Tuning a nanobody against ferrous ion uptake protein A

The starting design is a 118-residue nanobody that lies across the strands of its target, ferrous ion uptake protein A from the Terrabacteria group, and reaches over to a helix. All structures and outcomes here come from computation, and none has been measured in the lab.

Target sequence: MTLDQTKPGQTFLIRSIDDPAARLAAIRFGIAEGSRASCQTVLPGGPVVVRKGKQEMALGRSLAHRITVELVEG

Starting nanobody: QVQLVESGGGLVQPGGSLRLSCAASGFNISDYLMIWVRQAPGKGPEWIAYIDAGDRTGRDDSTKGRFTISRDNAKNTLYLQMTSLKPEDTALYYCARIDTRRPGRYYRGPGTQVTVSS

Computed backbone of the complex, before any changes:
Amino acid sequence: MTLDQTKPGQTFLIRSIDDPAARLAAIRFGIAEGSRASCQTVLPGGPVVVRKGKQEMALGRSLAHRITVELVEG
Amino acid sequence: QVQLVESGGGLVQPGGSLRLSCAASGFNISDYLMIWVRQAPGKGPEWIAYIDAGDRTGRDDSTKGRFTISRDNAKNTLYLQMTSLKPEDTALYYCARIDTRRPGRYYRGPGTQVTVSS
Repeated sequence: MTLDQTKPGQTFLIRSIDDPAARLAAIRFGIAEGSRASCQTVLPGGPVVVRKGKQEMALGRSLAHRITVELVEG
Repeated sequence: QVQLVESGGGLVQPGGSLRLSCAASGFNISDYLMIWVRQAPGKGPEWIAYIDAGDRTGRDDSTKGRFTISRDNAKNTLYLQMTSLKPEDTALYYCARIDTRRPGRYYRGPGTQVTVSS
């Protein structure tokens, strides 16, 4: 599944970011393959707010759609 | 205690401008992702703009760049600068902070009414 499909409270592992431009953009948020994070909230028609550690970051839906995640059990 | 109090709304003619304020207490706005949201009568909430702890901003394309979010950390206050206002902008505007303990939940203020009347 892609990051834009996650729901608030779901925790996930970043599986792959195949697009090079998306991979570079994600690095600015501290997100790379193998990273563990959670969906904090999803704005209607807007960005996905991801929490990693103590930081919340708003990822645009286009970027989030190009990030493959695997849901993990809490 | 987390509190948010919006102000600066009112009645304005089409084409006009307003600057909304959101005074925060109980936390530092520089540490959190902050959001402006609006809700017209009988409609669901609509995201307007955000600013995060790293000062990155985003705004909803439906406002076509007419609304700009900013903050003054020394005053612990969030702003929304609105220009070229249209009747469809009529709504209750409120600021929000993410509730980090309850995903999908927010702390929000009571809002400030913006009415754009021709």

Residues are numbered sequentially along each chain, without an antibody numbering scheme. In the binder's CDR1, Leu33 rests against target Val49, Met57 and Ala58. Binder Ile35, Trp47 and Tyr50 together cover the nonpolar patch around target Leu43 and Pro47, while Arg56 in CDR2 touches target Phe29 on the helix. CDR3 meets target Gln40, Thr41, Val49 and Arg51, with its Pro103 against the target loop at Pro8 and Gly9. Each mutant is compared with the parent sequence, meaning the best design so far.

1. Problem: In the computational model, does R56Y tighten or loosen the complex? Solution: Neither; the modelled complex holds about as well. In CDR2, Arg56 leans on target Phe29, whereas tyrosine leans on the neighbouring Arg28. Trading one helix contact for another appears to be an even exchange, and the parent sequence stays.

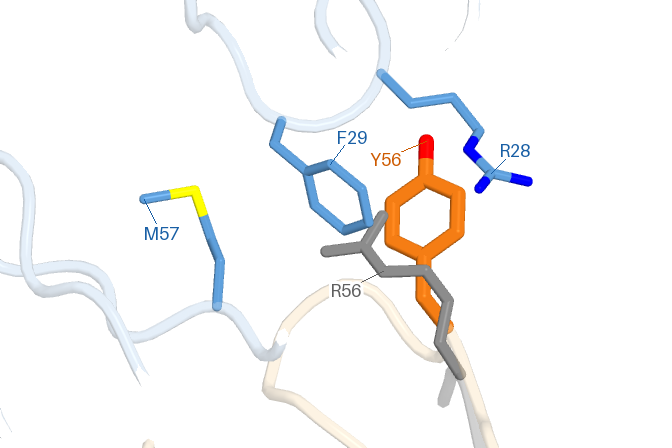
R56Y near target Arg28, Phe29 and Met57, with the old side chain in gray, the new one in orange and target residues in blue. The close-ups each come from a single predicted structure, whose polar contacts are dashed; the description keeps to bonds found in a majority of the models.

2. Problem: Any binding benefit from T100R? Solution: Yes, a predicted benefit. Thr100 in CDR3 touches target Arg51, while the longer, positive arginine lies against target Glu56 and forms a salt bridge with it. Binder Ile98 also gains contact with Glu56. The charge pairing probably explains the improvement, and T100R is carried forward.

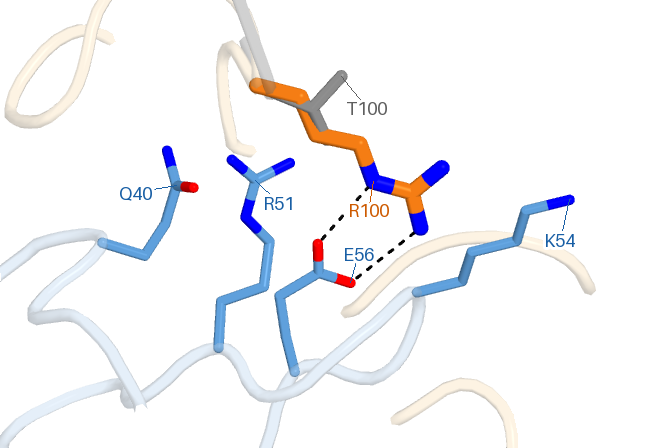
T100R with target Gln40, Arg51, Lys54 and Glu56.

3. Problem: Does the Y50K/R56S mutant show enhanced affinity over the parent sequence? Solution: No, predicted affinity is diminished. In CDR2, Tyr50 covers target Pro47 and Ala58; lysine keeps Ala58 and hydrogen-bonds to its backbone but gives up Pro47. The short Ser56 loses target Phe29, and binder Trp47 shifts away from target Leu43. Reduced nonpolar contact may outweigh the new bond, though the cost cannot be assigned to either mutation.

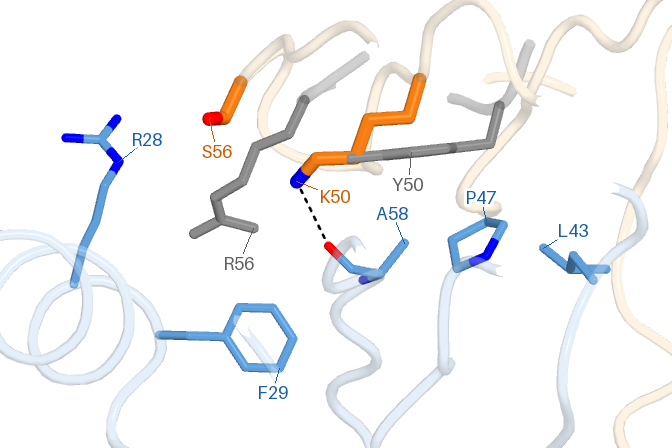
Y50K and R56S with target Arg28, Phe29, Leu43, Pro47 and Ala58.

4. Problem: What's the verdict on D99T with R100Q? Solution: Unfavourable, with far weaker predicted binding. In the parent sequence, the backbone of Asp99 hydrogen-bonds to target Gln40, and Arg100 pairs with target Glu56. The mutant cannot be placed reliably on the target, so its contacts are unknown. Neutral glutamine cannot form a salt bridge, which is one plausible cause, but replacing Asp99 could also disturb CDR3.

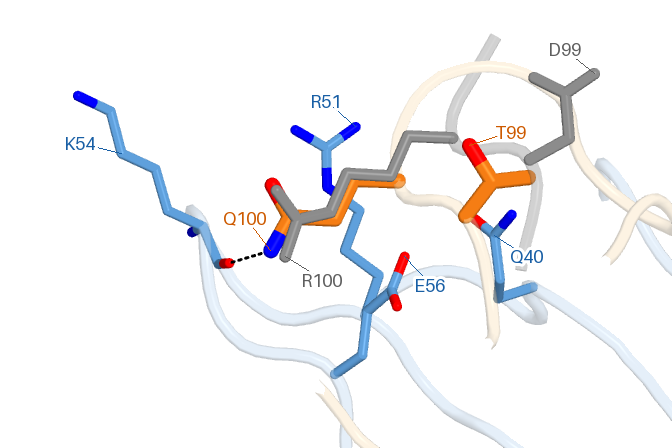
D99T and R100Q beside target Gln40, Arg51, Lys54 and Glu56.

5. Problem: Pick the right word for the P103L mutant's binding: stronger or weaker? Solution: Weaker, by prediction. Pro103 sits against target Pro8 and Gly9, while leucine touches Pro8 and Gln40. Elsewhere, binder Tyr50 leaves target Pro47, binder Arg56 leaves target Phe29, and binder Tyr106 loses its hydrogen bond to target Thr41. Proline's rigid ring may hold CDR3 in a shape that suits the wider interface.

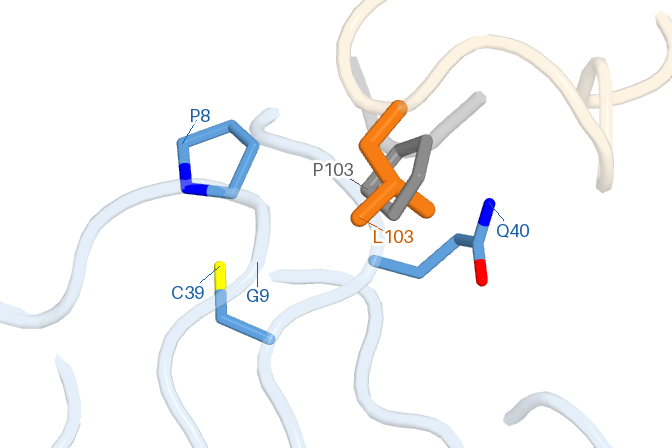
P103L with target Pro8, Gly9, Cys39 and Gln40.

6. Problem: In the model, does R100E tighten or loosen the complex? Solution: It loosens the modelled complex greatly. The CDR3 arginine that pairs with target Glu56 becomes a negative residue, and no dependable binding arrangement emerges. Swapping attraction for repulsion between glutamates is a likely explanation.

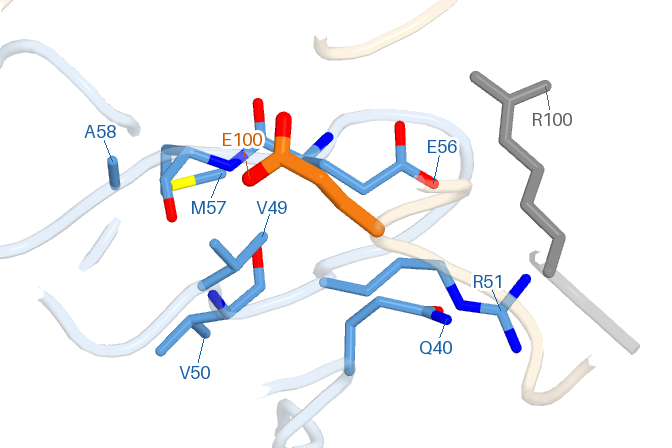
R100E, laid onto the earlier design's pose, near target Gln40, Val49, Arg51 and Glu56.

7. Problem: Does P103V bring any binding benefit? Solution: None. It's a predicted liability. Valine keeps this CDR3 position in touch with target Pro8 but loses Gly9. Since valine is nonpolar and close to proline in size, the result suggests that the ring's shape or its restraint on the backbone matters.

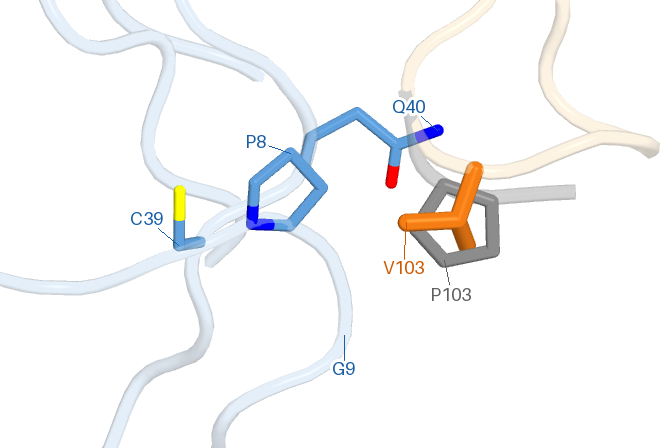
P103V beside target Pro8, Gly9, Cys39 and Gln40.

8. Problem: Does the G104D mutant show enhanced affinity over the parent sequence? Solution: Yes, computed affinity is enhanced. Gly104 in CDR3 shares a backbone hydrogen bond with target Gln40; aspartate instead touches target Pro8 and hydrogen-bonds to Thr41. CDR1 also engages differently, with Asp31 meeting target Lys54 and bonding backbone to backbone with Glu56, which binder Tyr32 now touches too. These gains seem to outweigh losses elsewhere, including binder Trp47's contact with target Pro47. G104D joins the parent sequence.

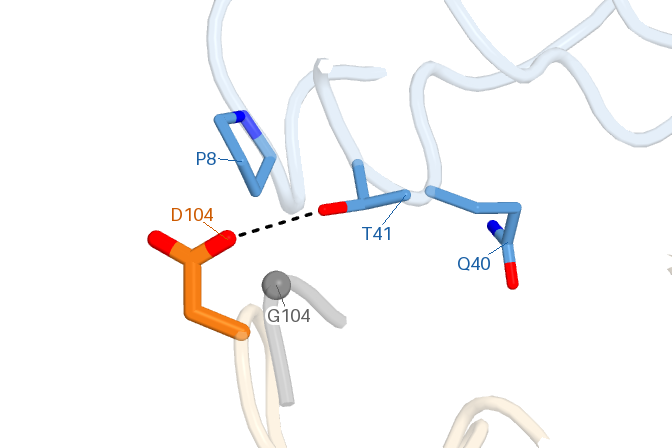
G104D with target Pro8, Gln40 and Thr41.

9. Problem: What's the verdict on I98V with Y106L? Solution: Unfavourable, with weaker modelled binding. In CDR3, Ile98 contacts target Gln40, Thr41 and Val49, while the smaller valine meets Gln40 and Glu56. Leu106 lacks the hydroxyl of Tyr106, loses the hydrogen bond to target Thr41 and finds no lasting partner. The contacts of binder Asp31 and Tyr32 disappear as well. A poorer hold on Thr41 may contribute, and both mutations have a part in that loss.

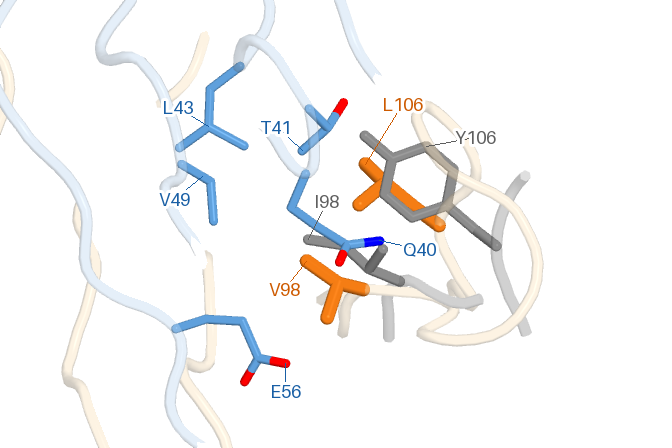
I98V and Y106L with target Gln40, Thr41, Leu43, Val49 and Glu56.

10. Problem: Is binding stronger or weaker with Y32L and Y50F? Solution: Far weaker, the model predicts. Beforehand, Tyr32 in CDR1 rests on target Glu56, and Tyr50 in CDR2 covers target Leu43, Pro47 and Ala58. Afterwards, the nanobody has no trustworthy position on the target. The missing ring at 32 or the missing hydroxyl at 50 could be responsible, and this pair cannot separate them.

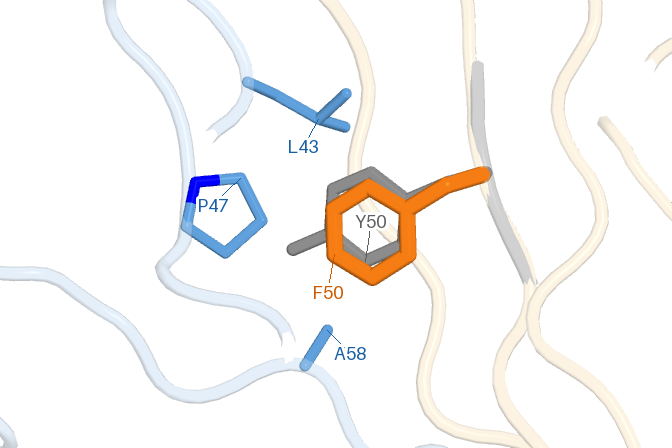
Y50F, laid onto the earlier design's pose, with target Leu43, Pro47 and Ala58.

11. Problem: Does A53L tighten or loosen the modelled complex? Solution: It is predicted to loosen it greatly. Ala53 in CDR2 nestles against target Gln55 and shares a backbone hydrogen bond with Glu56. With leucine, the model finds no convincing fit. Backbone pairing requires a close approach, so the larger side chain may simply lack room.

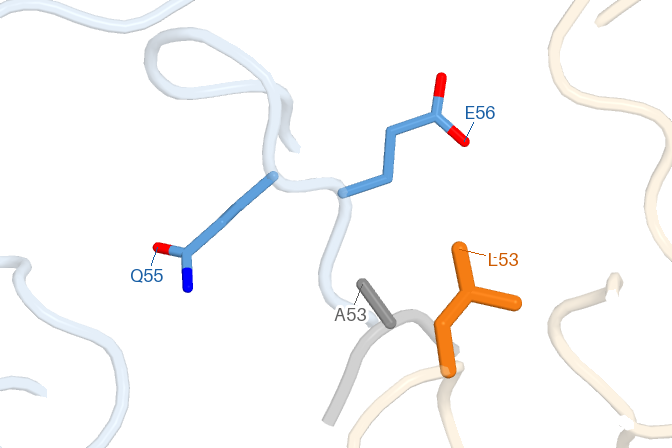
A53L beside target Gln55 and Glu56.

12. Problem: Any binding benefit from P103Y? Solution: None. It's a liability in the model. Tyrosine keeps proline's contacts with target Pro8 and Gly9, spreads over Ser38, Cys39 and Gln40, and hydrogen-bonds to Ser38. Yet CDR1 changes its grip: Leu33 and Ile35 gain contacts while Asp31 and Tyr32 lose theirs. As with leucine and valine, removing proline may alter the loop, at a cost that richer local contact does not repay.

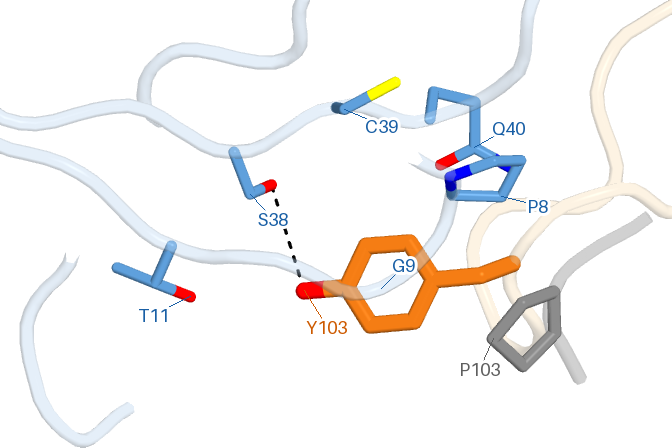
P103Y with target Pro8, Gly9, Ser38, Cys39 and Gln40.

13. Problem: Does the G54R/R56N mutant show enhanced affinity over the parent sequence? Solution: Yes, predicted affinity is greatly enhanced. Gly54 in CDR2 has no stable partner, but arginine there stretches along target Phe29, Gly30 and Met57 and hydrogen-bonds to the backbone of Arg28. Binder Asn56 keeps the Phe29 contact and adds hydrogen bonds to Arg28, including its backbone. This polar anchoring of the helix probably drives the gain, although the pair alone cannot apportion credit. Both mutations are carried forward.

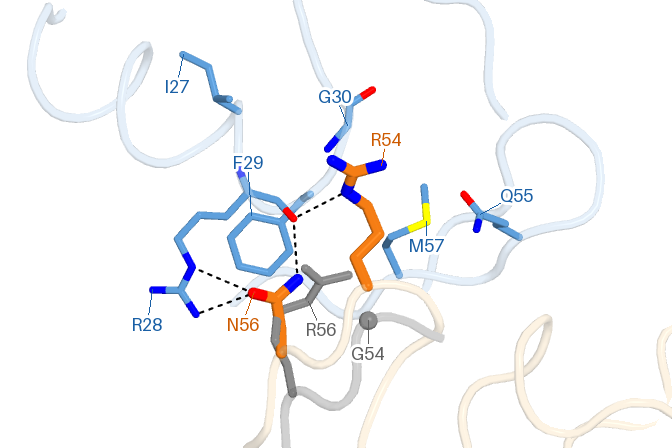
G54R and R56N with target Arg28, Phe29, Gly30 and Met57.

14. Problem: What's the verdict on R100E in this new parent sequence? Solution: Unfavourable, with weaker computed binding. Arg100 now hydrogen-bonds to the backbone of target Lys54 as well as pairing with Glu56, despite lying near the positive Arg51. Glutamate might seem a better neighbour for Arg51, but it merely touches that residue and loses the other interactions. Complementing Glu56 appears to matter more.

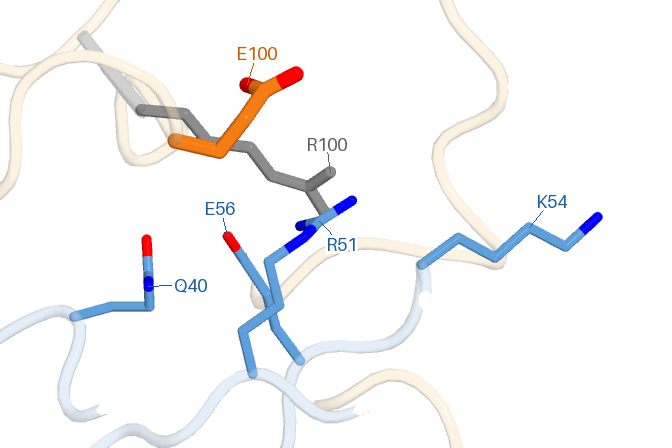
R100E beside target Gln40, Arg51, Lys54 and Glu56.

15. Problem: Which word fits the N56R mutant's binding: stronger or weaker? Solution: Weaker, and by a large predicted margin. Arginine in this CDR2 position still touches target Phe29 and bonds to the backbone of Arg28, but asparagine's additional hydrogen bond to Arg28 is gone. Binder Asp31 and Tyr32 also disengage. Because binder Arg54 remains, this reversal shows that Asn56 matters in its own right, probably because its amide can accept a hydrogen bond from the target arginine.

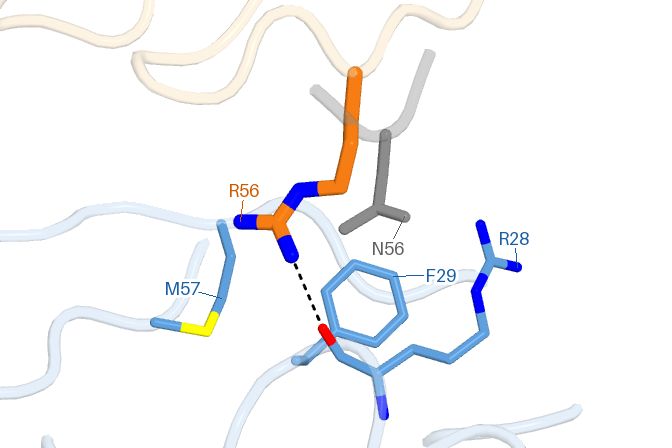
N56R with target Arg28, Phe29 and Met57.

16. Problem: In the computational model, does R100I tighten or loosen the complex? Solution: It loosens the modelled complex. Isoleucine in this CDR3 position touches target Gln40 but supplies neither the salt bridge to Glu56 nor the hydrogen bond to Lys54. Binder Leu33 gains contact with target Ala58, apparently too little to make up for those polar interactions.

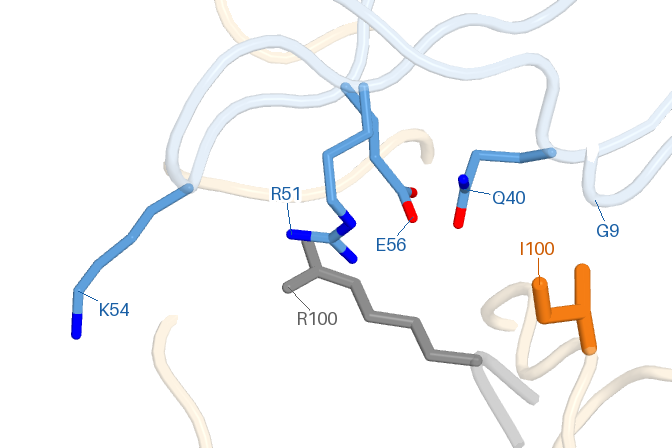
R100I with target Gly9, Gln40, Arg51, Lys54 and Glu56.

The best design overall is mutant 13, which carries G54R, R56N, T100R and G104D. It is predicted to bind far better than the starting nanobody, and its interface is modelled with confidence.

Final nanobody: QVQLVESGGGLVQPGGSLRLSCAASGFNISDYLMIWVRQAPGKGPEWIAYIDARDNTGRDDSTKGRFTISRDNAKNTLYLQMTSLKPEDTALYYCARIDRRRPDRYYRGPGTQVTVSS

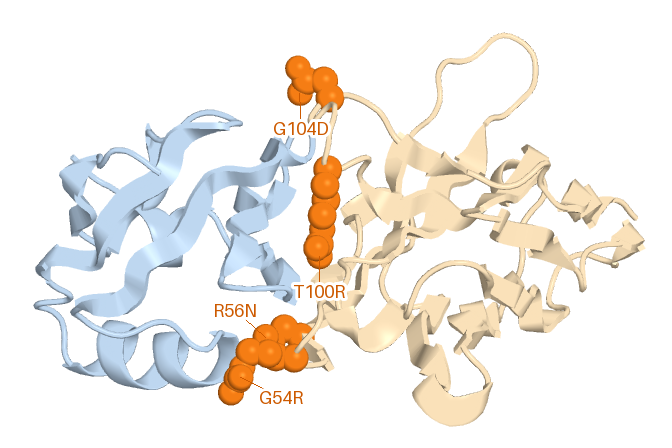
The whole final complex, with the target in pale blue, the binder in pale orange and side chains that differ from the start as orange spheres.

So what does this target want from a binder? The predictions favour close engagement of the strand around target Glu56. Binder Asp31, Leu33 and Ala53 hydrogen-bond to that residue through their backbones, Tyr32 rests against it, and Arg100 supplies a long, positive partner. At the helix, they favour Arg54 together with the small amide of Asn56, both bonding to target Arg28 and lying against Phe29.

The nonpolar surface around target Leu43, Pro47, Val49 and Ala58 is covered by the binder's aromatic Trp47 and Tyr50 and aliphatic Leu33 and Ile98. In CDR3, the predictions also prefer proline at 103 and aspartate over glycine at 104, though neither is among the final model's main contacts.

The changes they argue against are an acidic or nonpolar residue at binder position 100, bulk at 53, a return to arginine at 56, and replacement of Pro103. Tyr32, Tyr50, Ile98, Asp99 and Tyr106 also look worth keeping, with less certainty, because each is changed only alongside another mutation.